The binder covers a loop-rich surface of a bacterial thioredoxin domain-containing protein, where exposed backbone runs between hydrophobic side chains and charged groups lie around the rim.

Target: MTAPTRPAPAIEAVQWFNTETPSTLDALRGRVVVIEAFQMLCPGCVSHGLPQATRIHETFSRDDVFVFGLHSVFEHHEAQGPTSLKAFLHEYRIAFPVAVDAPGEAGGLPVTMTRYGMQGTPTLVLIGRDGHRRAQHFGHVADLRLGAEIMALIAEPARVRPSGNPRV

Starting design, a 77-residue minibinder: MEFGSPEFNKKVEEVFEDFYEQQKKALEEAGFPFKPDEDRQATVLAAYPRKVFPDLTEEQIDELKKKAKEFLKRKRR

Modelled complex:
């Protein structure tokens, strides 16, 4: 991975499912983080993105990789509320943690989706063990490419270099 | 301002341009490729005018998807 490194923007979630404790990127330092941004009514998310995130969650050790879904709603708002999402996660057997992206102001797009410059759903984001965004895949990405990328990130030293972020 | 009027359509185009440039800037500054995708991005782009016109209905946003697709096709050229 020779791309420029930037600290991943903070996740802004209003609710979490499938976890006892909401997560932050700071708390996840030391593990590779995989974010699957989706909408439950997004056909590509149902047919490709969420099954792929499930395979990642099942393939890699929790000590190495943390997977979560990010429900970033920008259409069909009334049909994609928390009650519907809970039922969806149950029926589709989504076992990894899922965050609900904070809604934007004045009908704008969700906050985390905006911070990451996401072009739509599905979007898969890879964050290295140092909290830096390493990849962002909009639409379809092949399992073999993704698996290779994840293994490369697992192999990176966790403390080779301090973060460039300023401290208060 | 009336949905579909010339003034509305002009404002929508300005909103599309602003959002497109924001997305492009956010990805490129982070070192990631930005490739316009008129089929997948039209849905996101069509929803963004709600920031200026918060009372747009889902049906009106669905109509704006056509304009969003044409906008994205022009950006690809």
């Amino acid at each position: 991975m020779t791309a420029p490194t930037r600290p991943a923007p903070a996740i802004e979630a209003v609710q979490w499912f499938n976890t006892e404790t909401p997560s932050t990127l700071d708390a996840l330092r030391g593990r590779v983080v995989v974010i699957e941004a989706f909408q439950m009514l997004c056909p590509g998310c149902v047919s490709h993105g969420l099954p792929q995130a499930t395979r990642i969650h099942e393939t890699f050790s929790r000590d190495d990789v943390f997977v979560f879904g990010l429900h970033s709603v920008f259409e069909h708002h009334e049909a994609q509320g928390p009650t519907s999402l809970k039922a969806f996660l149950h029926e589709y057997r989504i076992a990894f943690p899922v965050a609900v992206d904070a809604p934007g102001e004045a009908g704008g797009l969700p906050v985390t989706m905006t911070r990451y410059g996401m072009q739509g759903t599905p979007t898969l984001v890879l964050i290295g063990r140092d909290g830096h965004r390493r990849a962002q895949h909009f639409g379809h990405v092949a399992d073999l490419r993704l698996g290779a990328e994840i293994m490369a990130l697992i192999a990176e030293p966790a403390r080779v270099r301090p973060s460039g972020n300023p401290r208060v | 301002m009336e949905f579909g009027s010339p003034e509305f359509n002009k404002k929508v185009e300005e909103v599309f341009e602003d959002f497109y440039e924001q997305q492009k800037k956010a990805l490129e500054e982070a070192g990631f490729p930005f490739k316009p995708d008129e089929d997948r991005q039209a849905t996101v782009l069509a929803a963004y005018p709600r920031k200026v016109f918060p009372d747009l209905t889902e049906e009106q946003i669905d109509e704006l998807k056509k304009k969003a697709k044409e906008f994205l096709k022009r950006k690809r050229r």

All structures and shifts in binding here come from computation, not experiment. Each round alters the reference, the best design so far. Initially, the binder's first helix lies along target L109 and G117 to Q119, the following loop reaches from R133 to G139, and the second helix meets F74, L109 and Q119. Changes always refer to binder residues.

What does F19H + D37W do in round 1?

Prediction: Binding is computed to be weaker. Binder F19, in the first helix, rests against target L109, which the smaller, more polar histidine only grazes. In the loop, D37 brushes target F138, while tryptophan finds no lasting partner. Losing hydrophobic cover on L109 is a plausible cost, though either change could be responsible.

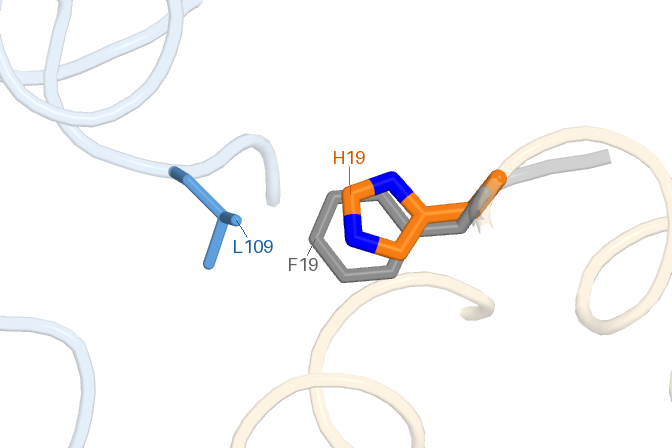
F19H beside target L109, with the old side chain gray, the new one orange and target residues blue. These views use one predicted model apiece and draw its polar contacts as dashes; the discussion ignores those that don't recur across predictions.

How does V44M + K65Y fare in round 2?

Prediction: The pair is predicted to impair binding severely, and the variant cannot be placed reliably. Binder V44, in the second helix, nestles among target F74, L109, M113, Q119 and G120, where methionine may be too long. Tyrosine also cannot keep the salt bridge from K65, in the third helix, to target E75.

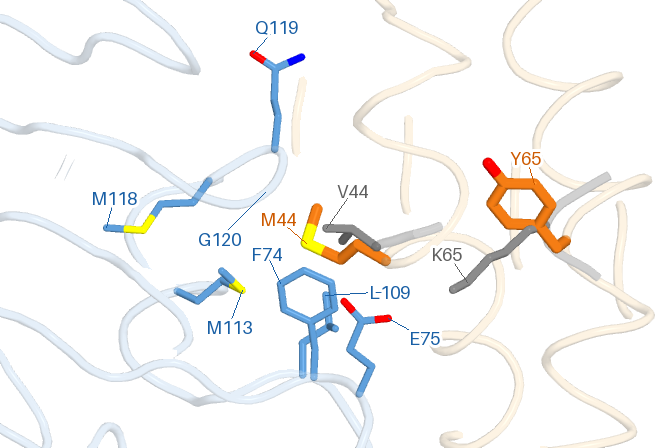
V44M and K65Y with target F74, E75, L109, M113 and M118 to G120.

Round 3 tries A26M alone. What follows?

Prediction: This change is computed to be highly unfavorable, leaving no dependable pose. Binder A26, in the first helix, only skims target G117. That light contact might suggest a gap to fill, but the result implies that the helix passes too close to accommodate methionine.

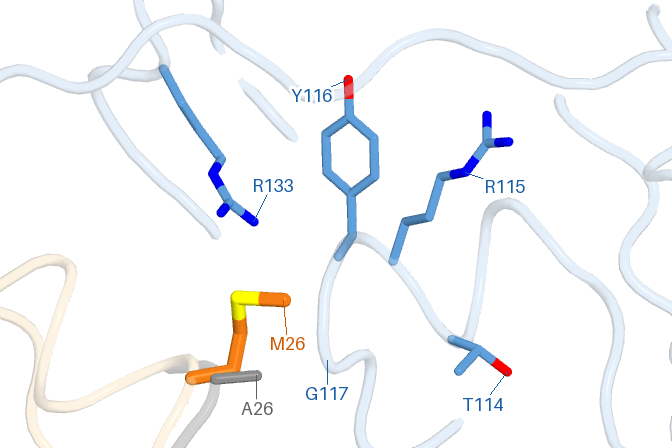
A26M overlaid on the reference pose, near target T114 to G117 and R133.

What is the effect of L27Y + V44S in round 4?

Prediction: Predicted binding is much weaker, and the binder's position becomes uncertain. Its L27, in the first helix, lies against target G117 and Q119, where tyrosine adds bulk. Serine at 44 puts a small polar group in a largely hydrophobic nook. Either could disrupt the fit.

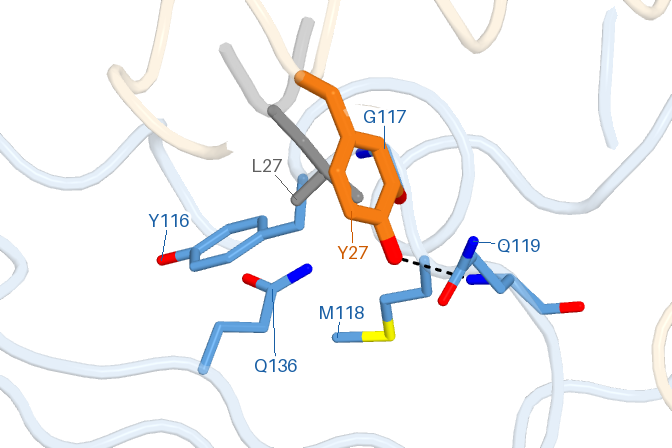
L27Y near target Y116 to Q119 and Q136.

Round 5 brings Q23G + R40K. How does binding respond?

Prediction: The combination is predicted to be harmful, with no trustworthy pose. Binder Q23 hydrogen-bonds to the backbone of target M118; glycine removes that side chain and may loosen the first helix. Loop residue R40 lies against target F138 and G139, and lysine keeps its charge but lacks its flat guanidinium group.

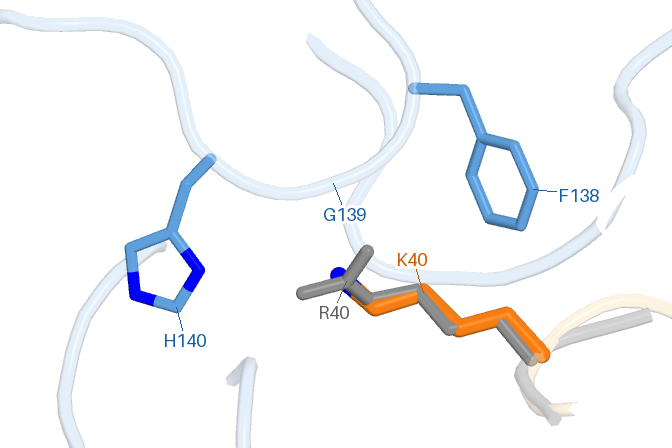
R40K beside target F138, G139 and H140.

What comes of F34P + E58S in round 6?

Prediction: These changes are predicted to be harmless, but bring no clear gain, so the reference stays. Proline in the loop gives up most of F34's contact with target Q119, and serine in the third helix loses E58's hydrogen bond to the backbone of target H76. Binder K35 gains a bond to the F138 backbone, which may compensate.

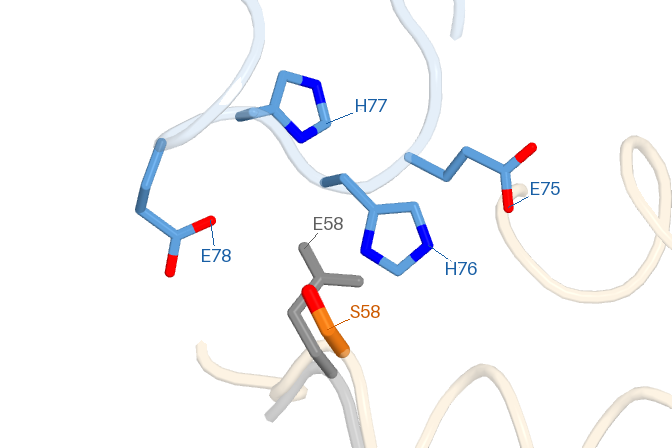
E58S near target E75 to E78.

Where does F19Y + A30G + T43S lead in round 7?

Prediction: Predicted binding is stronger, and this variant becomes the reference. Tyrosine keeps an aromatic ring against target L109. Glycine in the first helix, like alanine, only brushes target R6 and R133, while serine in the second eases away from F74 and E75. Binder Q23 now lies against target G117 and Q119. A subtle reseating may explain the gain, but no single change can be credited.

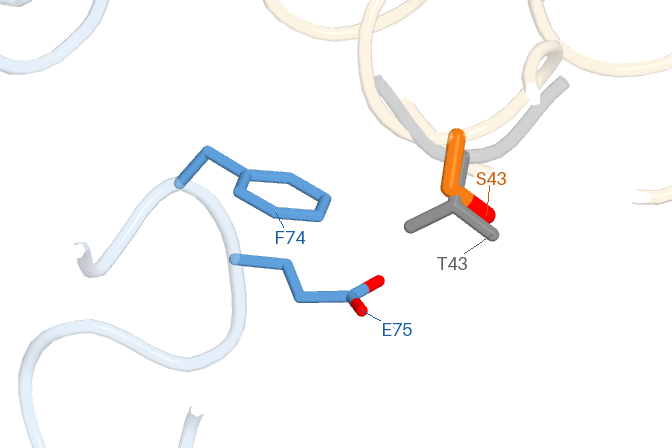
T43S beside target F74 and E75.

What happens with Q23E + D37E in round 8?

Prediction: The pair is computed to be strongly unfavorable. Binder E23 loses glutamine's hydrogen bond to the M118 backbone and its snug fit against target G117 and Q119. Glutamate cannot donate a hydrogen bond, and its charge probably sits poorly near backbone carbonyls. E37 does reach target F138, without rescuing the design.

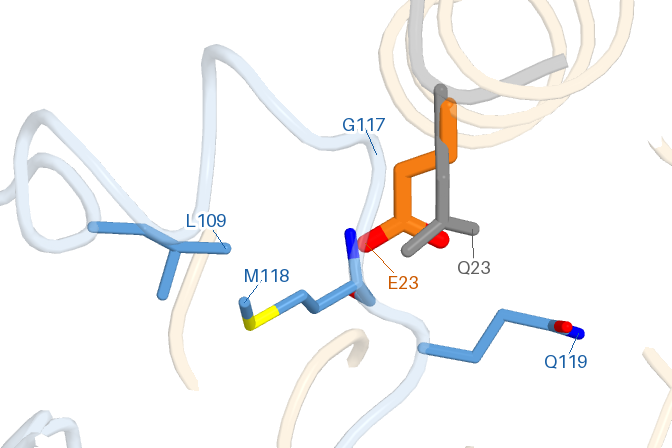
Q23E with target L109, G117, M118 and Q119.

Round 9 tests G30E + P49A. What is the result?

Prediction: These changes are predicted to improve binding, and both enter the reference. Binder E30 forms a salt bridge with target R133, which glycine merely approached, and S43 gains a hydrogen bond to target E75. Position 49 has no stable target contact before or after, though replacing proline may steady the second helix. Their contributions cannot be separated.

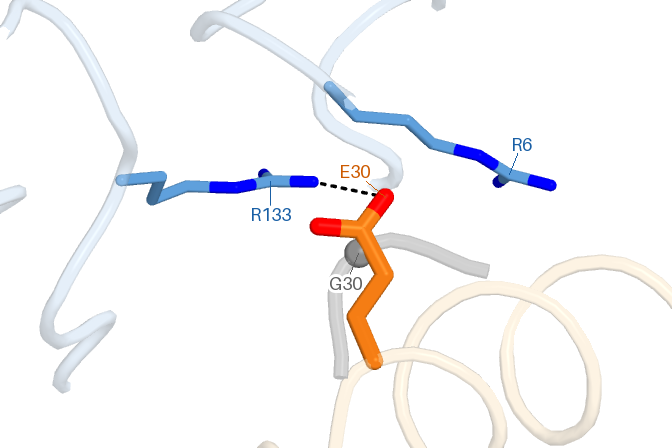
G30E near target R6 and R133.

How does P33N + K35I + V44R perform in round 10?

Prediction: A large loss of binding is predicted, with no reliable placement. Binder P33 lightly meets target Q119 and Q136, and K35 bonds to Q119 through its backbone, so replacing them could reshape the loop. Arginine at 44 brings a long, charged chain to valine's place against target F74 and L109, a likely mismatch.

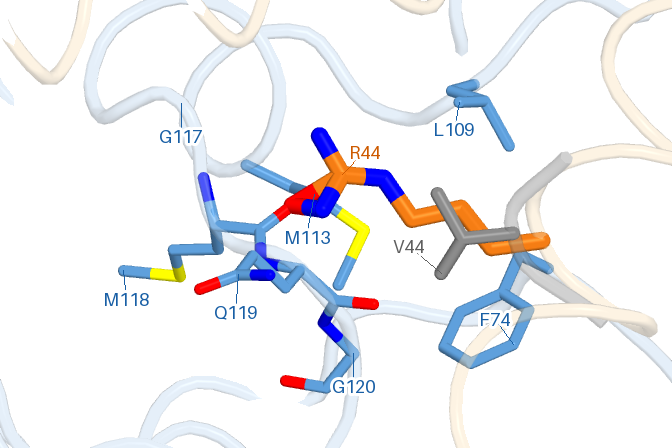
V44R among target F74, L109, M113 and G117 to G120.

What does round 11 yield with Y19H + A47P + P54K?

Prediction: The set is computed to be very unfavorable. Histidine again weakens the binder's contact with target L109. Proline at 47 grazes target F74 as alanine did, but may distort the second helix; consistent with that, binder Q41 loses its hydrogen bond to Q119. Loop position 54 only brushes target A106 with either residue.

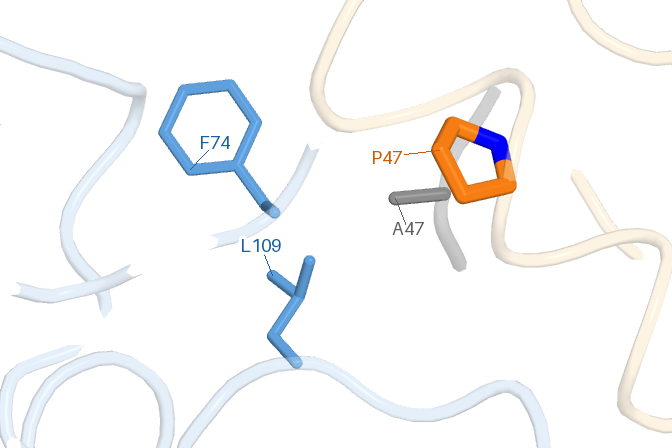
A47P near target F74 and L109.

Round 12 makes the single change A42I. What does it do?

Prediction: It is predicted to impair binding. Neither residue at this second-helix position holds a steady contact with the target, and some contacts even appear elsewhere, so the interface does not explain the loss. Branched isoleucine may suit the binder's own fold less well.

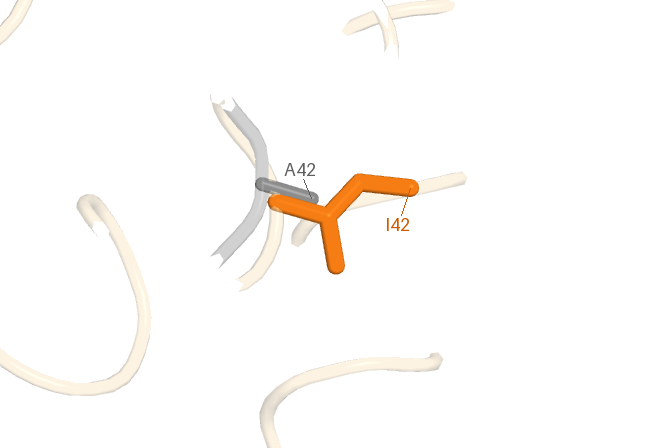
A42I, with no target residue close enough to be drawn.

What is expected of Q22I + Q41S in round 13?

Prediction: The pair is predicted to be helpful and is carried forward. In the first helix, isoleucine meets target T114, where glutamine had no lasting contact. In the second, serine gives up target F138 but hydrogen-bonds to the backbone of Q119. Binder Y19 now also reaches T114 and G117 and bonds to the M118 backbone. This closer fit seems to outweigh the loss of the salt bridge between binder E30 and target R133.

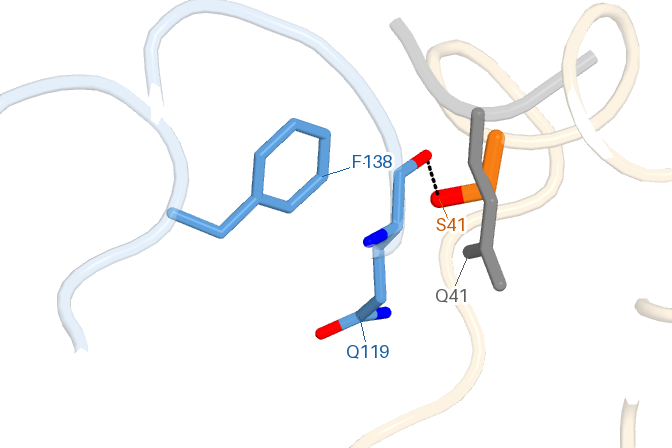
Q41S beside target Q119 and F138.

How does L45H affect the design in round 14?

Prediction: The change is computed to be favorable and joins the reference. Neither leucine nor histidine at this second-helix position touches the target consistently, and binder Q23 even loses its bond to the M118 backbone. The contacts offer no explanation for the gain.

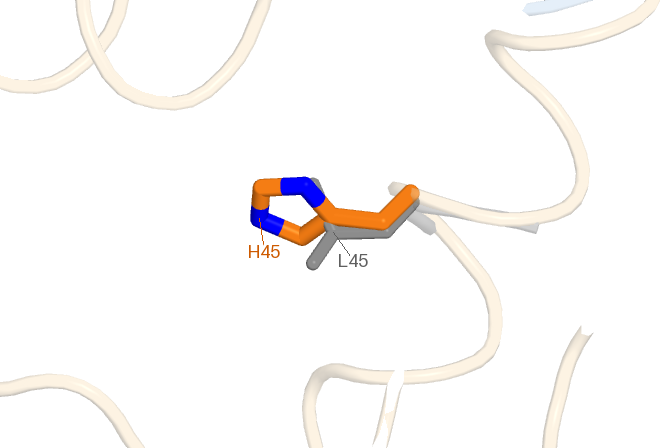
L45H, with no target residue near enough to be shown.

What follows from E30R + P36D + K51Q in round 15?

Prediction: Predicted binding is far weaker, and the pose is unresolved. In the reference, binder E30 now pairs with target R6, and K51, in the second helix, with target E105. Arginine would turn the first attraction into repulsion, and glutamine would remove the second salt bridge. Replacing P36, which skims target Q119, may also slacken the loop.

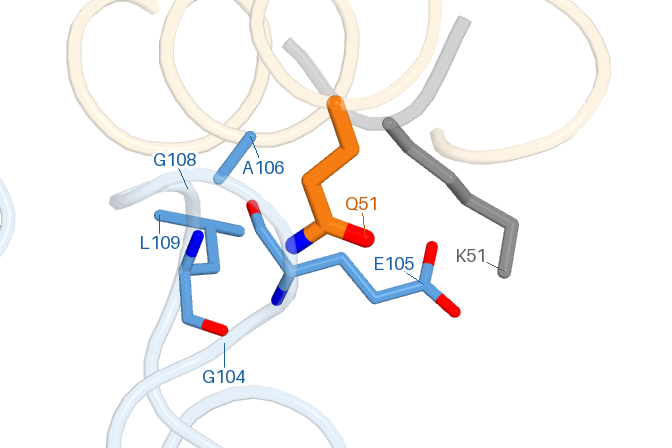
K51Q overlaid on the reference pose, near target G104 to A106, G108 and L109.

And what of Y19F + A26V + L27R in round 16?

Prediction: Together they are predicted to be very harmful, leaving no credible pose. Phenylalanine lacks the hydroxyl suited to bonding with target M118, though earlier designs bound in the model with F19. Binder A26 now sits against target Y116, its backbone bonded to R133, so valine may crowd it. Arginine adds charge where L27 meets target Q136, near the target's own arginines.

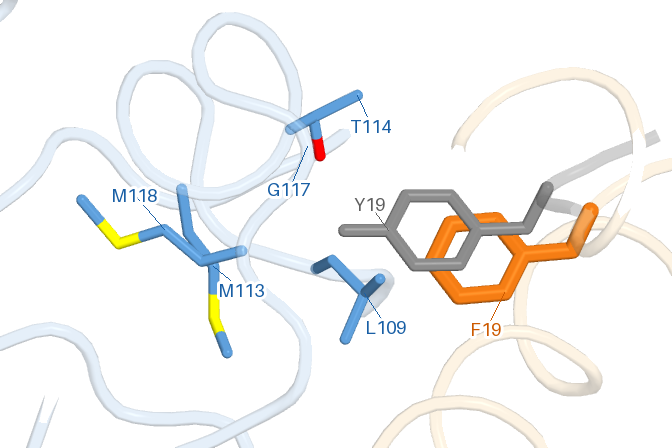
Y19F with target L109, M113, T114, G117 and M118.

The best design overall comes from round 14 and carries F19Y + Q22I + A30E + Q41S + T43S + L45H + P49A. Its predicted binding is much stronger than that of the starting design, and its interface is modelled with confidence.

Final design: MEFGSPEFNKKVEEVFEDYYEIQKKALEEEGFPFKPDEDRSASVHAAYARKVFPDLTEEQIDELKKKAKEFLKRKRR

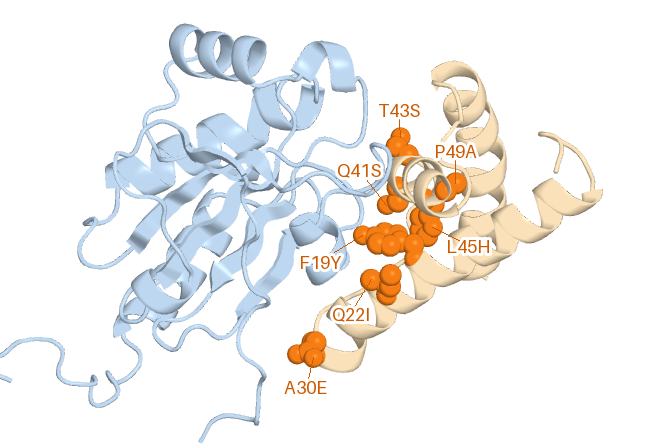
The final complex, with the target pale blue, the binder pale orange and side chains that differ from the start as orange spheres.

The predictions favor a binder that fits closely along target T114 to Q119 and covers F74 and L109. In the first helix, that means an aromatic residue at 19, preferably one that can bond to the M118 backbone, hydrophobic residues at 22 and 27, neutral glutamine at 23 and small alanine at 26. In the loop, F32 lies along target R133 to A135, F34 and the K35 backbone meet Q119, and D37 and R40 meet F138. The second helix suits a small hydrogen-bonding residue at 41, compact valine at 44 and aromatic Y48 against L109, with histidine preferred to leucine at 45 for reasons that remain unclear. Around the rim, binder E30, K51 and K65 complement target R6, E105 and E75.

The clearest things to avoid, each tested alone, are bulky methionine at 26 and isoleucine at 42. Combined changes also argue, less directly, against histidine at 19, negative charge at 23, longer or polar side chains at 44, proline at 47, and removing or reversing the rim charges.